Nanobody substitutions against a bacterial iron-only hydrogenase system regulator

This site posed a problem of mixed chemistry: on a largely helical surface, greasy side chains lay among acids and bases, so a binder had to cover nonpolar atoms without stranding charges. The target was the bacterial iron-only hydrogenase system regulator, possibly a single domain of it. All structures and effects on binding were computed from predicted interfaces, and none was measured.

Target sequence: MDLRIAIVGIIVEDIKVSDKVNEVLHEYSQYIEGRMGLPKVDENVNVISIVMKAPQDEISAMTGKIGMIENVNCKAVYSRA

Starting nanobody: QVQLQESGGGLVQPGGSLRLSCAASGTDLSKYGSGWYRQAPGKERELVASIKSGGRKTYAESVEGRFTISRDNVKNTLYLQMNSLKPEDTAMYYCRDIKSTSWGQGTQVTVSS

Predicted complex (target, then binder):
């Protein structure tokens, strides 16, 4: 089982879903090496940047769950290896 | 405990169609977002389609226009209609929702002449 490093960008466009985003991030907290949040980048836009070190399947599972939340976009950029 | 059971895979010729099903229990697909992932041999598992609780759908660029995700809230079942299948769509397909904690067995889709 290989650990991958990824930076995960999350754009939250509705403050009402912040708890759902945080719930998912908490589920994967053992894999999160660091996070940065920028609230109110625009009127209703929060940005979260996450650094993960985890098996590929865990990164995919988390990013997929975040992407399933209304008004949230999520993408990962992986290290080459 | 959330359980999601994939089915509907098979062997199909290029250009063919398949419809995948994902029967859910322990969760309510009308309340939570859900989606389909796939994993080809030697590749990362990738999200290919999702449907949010409000019904908004998203697709990976590689499948847009060919795949359609849908949900039957009465049957609590997620579907993936796959049209114009290509050999590169060959993969194990998995469904998940926000509440699931593990991967299912998946359903194999093989596209070859």

Numbering ran sequentially along each chain, without an antibody scheme. In the starting model, binder framework residues Y37 and W103 packed on the target, while E44 and R45 formed salt bridges with target R4 and D57. CDR2 met the target loop around E70, and CDR3 met target K65 and M68. Each variant was built on the working design, the best so far, and compared with it.

Variant 1. With Y32->W, S53->R and I98->V, predicted affinity rose greatly. In CDR1, Y32 had made no steady contact, whereas the larger W32 packed on target K20. In CDR2, S53 had grazed target E70, and R53 hydrogen-bonded to it through its backbone. In CDR3, V98 kept isoleucine's packing on target M68 and backbone bond to K65, and added packing on K20 and I69. Broader nonpolar contact plausibly helped, though no substitution was isolated. All three entered the working design.

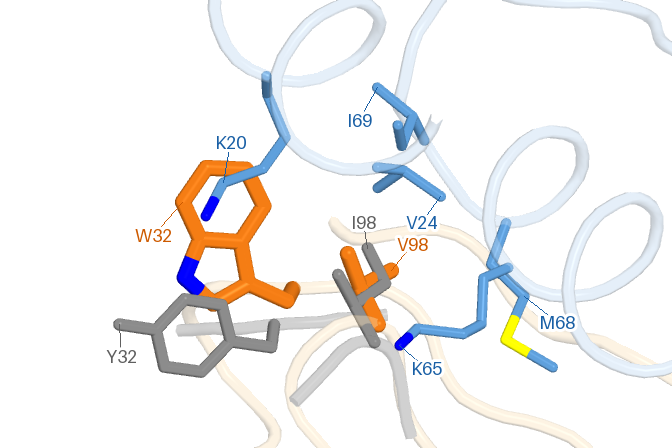
I98->V and Y32->W near target K20, K65, M68 and I69, with old side chains gray, new ones orange and target residues blue. The close-ups each come from a single predicted structure, whose polar contacts are dashed; a bond that most other predictions lack is treated as absent in the text.

Variant 2. Upon V98->E, the complex was predicted to form far less readily. Valine had sat against target K20, M68 and I69, and with glutamate no reliable pose emerged. Burying a carboxylate there probably cost more than the nearby lysines could repay.

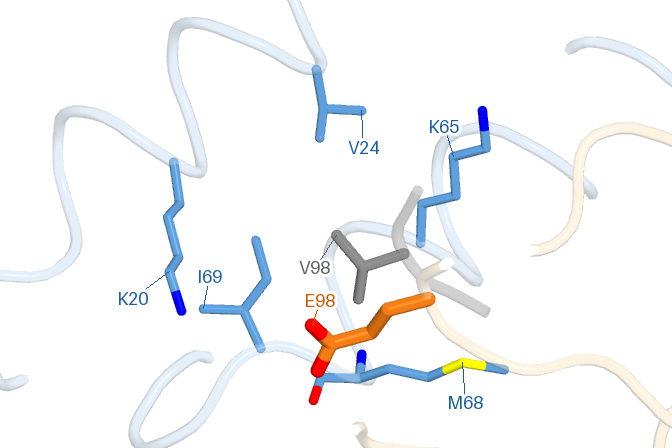
V98->E beside target K20, M68 and I69.

Variant 3. With S34->R and G35->E present, the modelled hold loosened sharply. Both small CDR1 residues had only brushed target M68, and the variant could not be placed with confidence. Long, charged side chains may have crowded the interface or the nanobody itself.

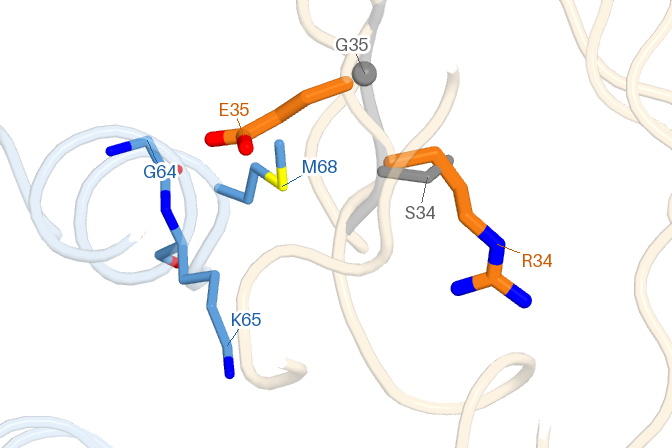
S34->R and G35->E, overlaid on the earlier pose, near target G64, K65 and M68.

Variant 4. After W32->Y and S100->A, expected affinity fell steeply, leaving no dependable pose. The reversion removed the indole that had packed on target K20. Binder S100 had bonded to target K65 through its backbone, which alanine retained, so that contact offered no obvious explanation.

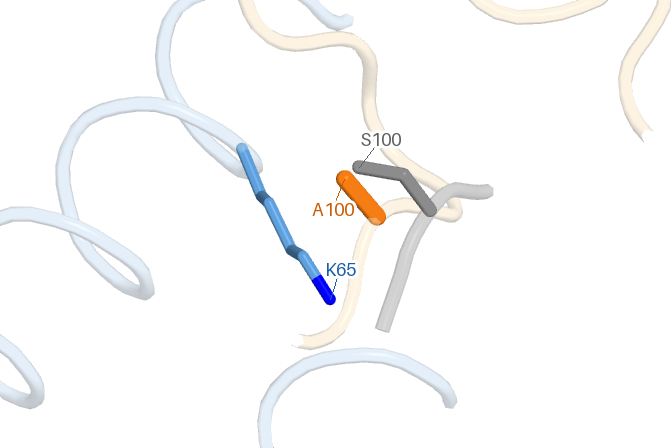
S100->A beside target K65.

Variant 5. Upon R53->Y, R96->V and S100->T, predicted complex formation became much less favorable, and the pose was uncertain. Binder R53 and S100 had made backbone bonds to target E70 and K65, while R96 had lain near the like charge of K65. Any relief of repulsion was apparently outweighed, perhaps because two β-branched residues reshaped CDR3.

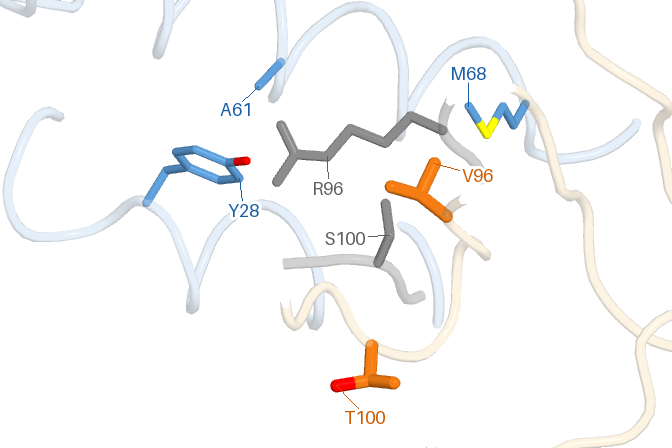
R96->V and S100->T with target Y28, A61 and M68.

Variant 6. Given G35->Y, S50->Y and V98->N, the computed grip weakened greatly, and no convincing arrangement remained. Two aromatic rings replaced small binder residues that had skimmed target M68, and a polar amide replaced the valine packed on it. Crowding or lost nonpolar contact could each have been responsible.

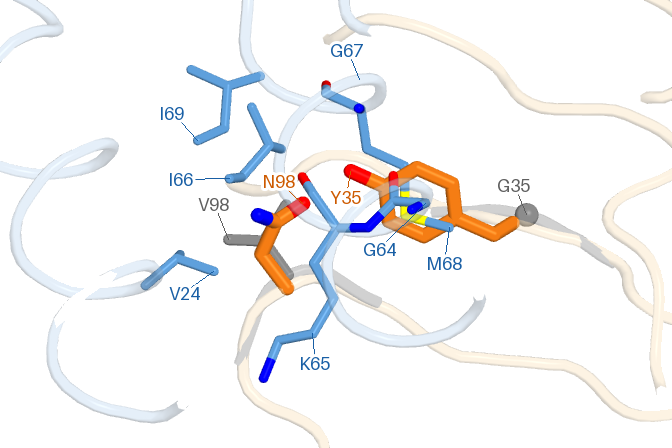
V98->N and G35->Y, overlaid on the earlier pose, near target K65, M68 and I69.

Variant 7. With G33->S, K52->D and R56->N, predicted affinity dropped far, and docking became unreliable. Binder G33 had hardly touched target M68, and R56 had no steady partner. K52, however, had hydrogen-bonded to the backbone of target G67, I69 and V72. Aspartate could not donate such bonds and would face acidic target E70, making it the likeliest culprit.

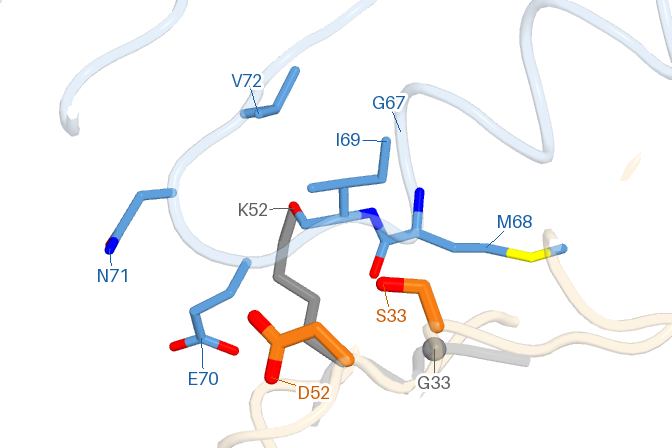
K52->D and G33->S, overlaid on the earlier pose, near target G67, I69, E70 and V72.

Variant 8. Upon T101->V, the complex was predicted to form less readily. In CDR3, threonine had grazed target E27, and valine grazed both E27 and K65. Bonds from binder Y37 to target S60 and from binder V98 to target K65 disappeared. Exchanging a hydroxyl for a methyl between charged neighbors may have shifted the loop.

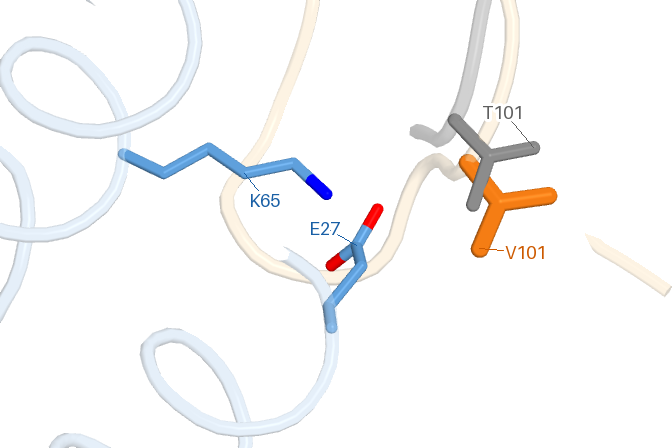
T101->V beside target E27 and K65.

Variant 9. With K52->G, G54->R and T101->N in place, the modelled hold was far looser and the pose unresolved. Glycine removed the amine that had bonded to the target backbone at G67, I69 and V72. Binder G54 had made a backbone bond to target E70, and T101 had brushed E27. Losing the lysine seemed the simplest explanation, though it was not tested alone.

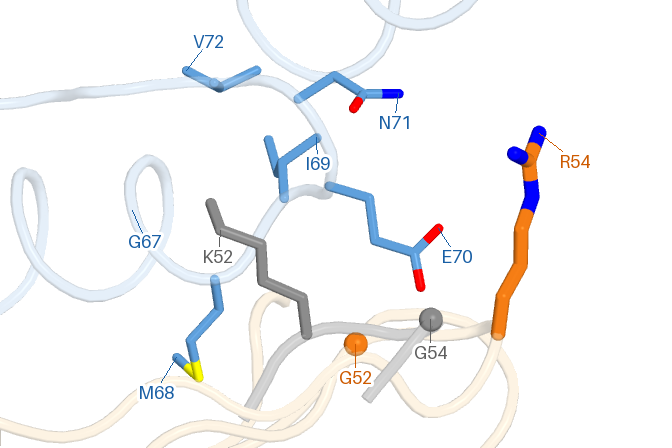
K52->G and G54->R near target G67, I69, E70 and V72.

Variant 10. After K99->M, expected affinity increased. The CDR3 lysine had lacked a steady contact, while methionine lightly touched target K20. Binder Y37 moved its hydrogen bond from the backbone of target S60 to that of A61. So faint a new contact suggested that removing a positive charge near K20 mattered more than packing. M99 joined the working design.

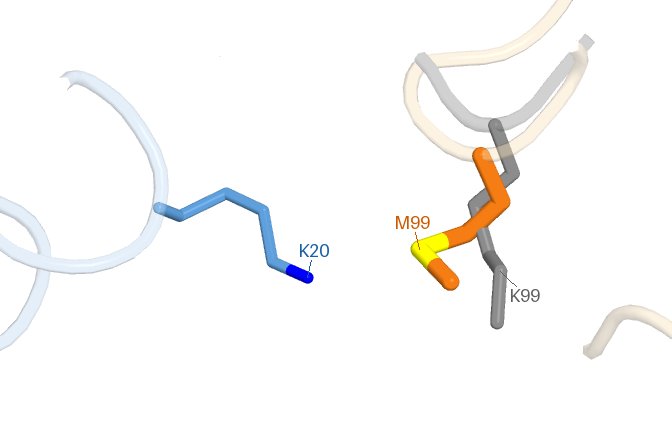
K99->M beside target K20.

Variant 11. Upon R96->G, the predicted complex formed much less readily, with no trustworthy pose. Binder R96 had sat near the like charge of target K65, so the contacts did not explain the loss. Arginine may have supported the base of CDR3, a role that neither glycine nor the earlier valine would necessarily fill.

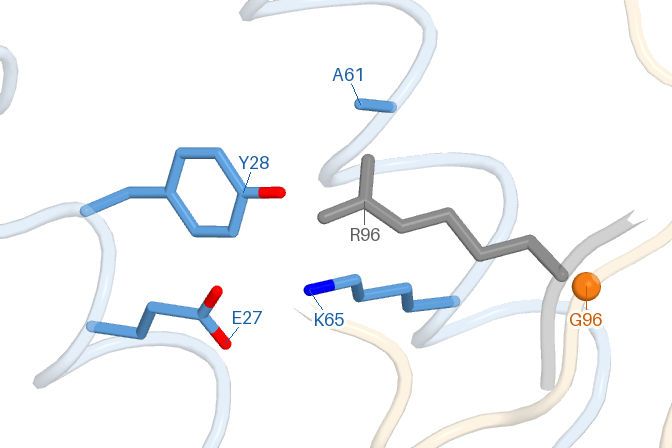
R96->G with target E27, Y28, A61 and K65.

Variant 12. Provided S50->K and G54->S were present, the modelled hold tightened. S50 had barely reached target M68, whereas K50 packed on G67 and M68 and bonded to the G67 backbone. S54 kept glycine's backbone bond to target E70 and added a side-chain bond. Binder K52 gave up its bond to target G67, and binder Y37 lost contact with A61. Either new donor could have driven the gain, and both were carried forward.

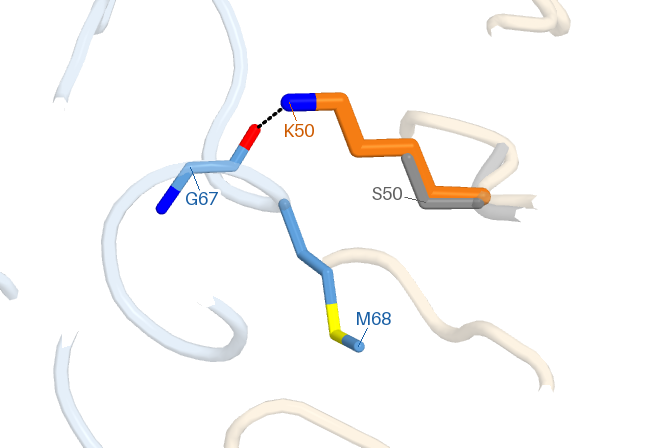
S50->K beside target G67 and M68.

Variant 13. With G33->P and V98->F, predicted affinity decreased sharply, and no pose was credible. Phenylalanine was nonpolar but may have overfilled valine's space among target K20, M68 and I69. Proline, replacing a glycine that had skimmed M68, could equally have distorted CDR1.

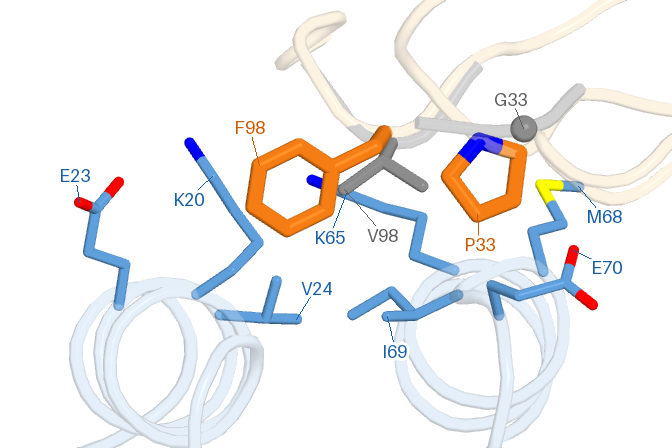
V98->F and G33->P, overlaid on the earlier pose, near target K20, M68 and I69.

Variant 14. Upon S34->Y and K52->H, the complex was computed to form far less readily, in no well-defined orientation. Binder K52 had packed on target M68 and E70 and bonded to the V72 backbone. Histidine probably lacked the reach and steady charge for this, while tyrosine added bulk where S34 had only brushed M68.

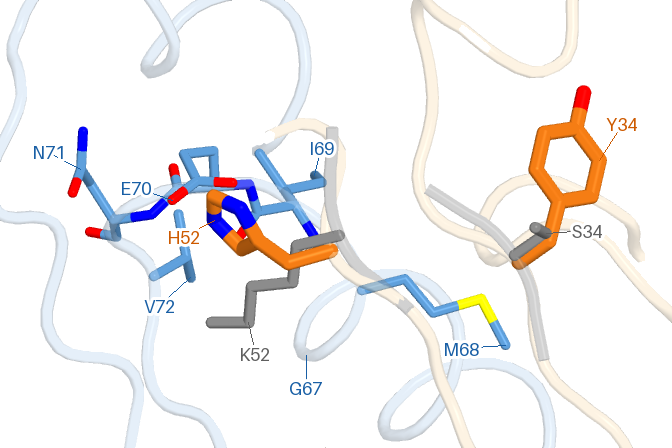
K52->H and S34->Y, overlaid on the earlier pose, near target M68, E70 and V72.

Variant 15. Given W32->E, K50->Y and V98->E, the predicted hold slackened greatly, leaving the placement uncertain. Acids replaced both binder residues that had packed on target K20, and tyrosine displaced the lysine bonded to target G67. As in variant 2, charge complementarity seemed a poor replacement for packing.

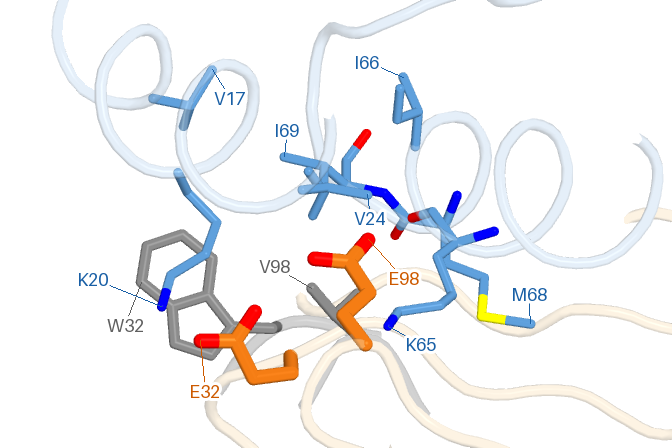
V98->E and W32->E, overlaid on the earlier pose, near target K20, M68 and I69.

Variant 16. After S34->I and K50->Y, expected affinity was far lower, and the model found no secure pose. Isoleucine enlarged a binder residue that had just touched target M68. A rigid tyrosine probably could not mimic K50, which had lain along target G67 and M68 and bonded to the backbone. The two effects were not separated.

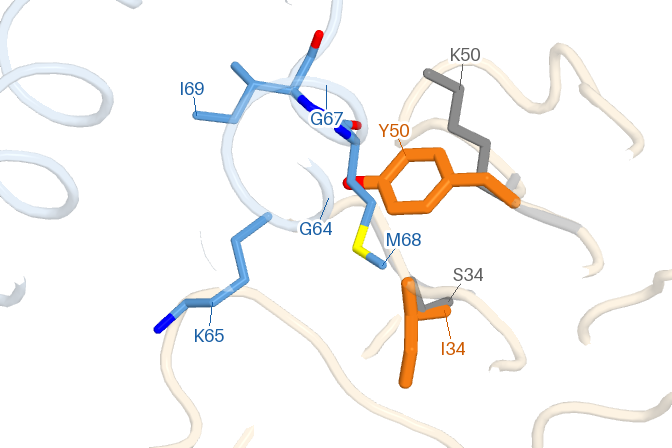
K50->Y and S34->I, overlaid on the earlier pose, near target G67 and M68.

Variant 12 was the best design overall, carrying Y32->W, S50->K, S53->R, G54->S, I98->V and K99->M. It was predicted to bind far better than the start, with moderate confidence in its interface.

Final nanobody: QVQLQESGGGLVQPGGSLRLSCAASGTDLSKWGSGWYRQAPGKERELVAKIKRSGRKTYAESVEGRFTISRDNVKNTLYLQMNSLKPEDTAMYYCRDVMSTSWGQGTQVTVSS

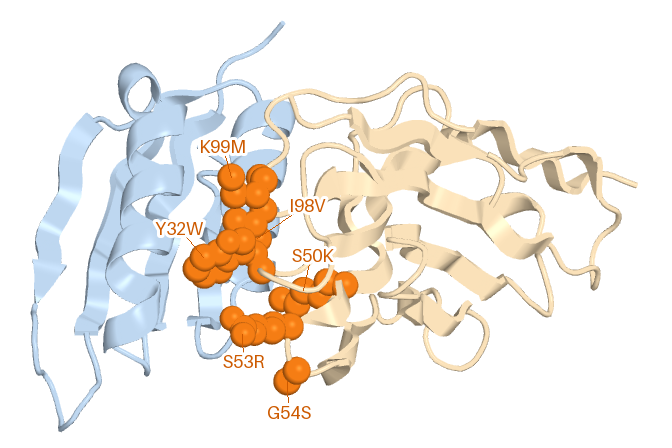
The final complex, with the target pale blue, the binder pale orange and side chains that differ from the start as orange spheres.

The predictions favored a binder that covered target K20, M68 and I69 with a compact nonpolar residue at 98, alongside tryptophan at 32 and uncharged methionine at 99. In CDR2 they favored lysines at 50 and 52 to reach the target backbone at G67 and V72, with R53 and S54 bonding to target E70. Binder Y37, E44, R45 and W103 supplied the framework contacts, though none was varied, and S100 bonded to target K65.

The predictions argued against an acid at binder position 98, valine at 101, and stripping away R96 despite its like-charged neighbor. Enlarging binder positions 33 to 35, placing tyrosine at 50 and replacing K52 were also disfavored, though each was tried only alongside other substitutions.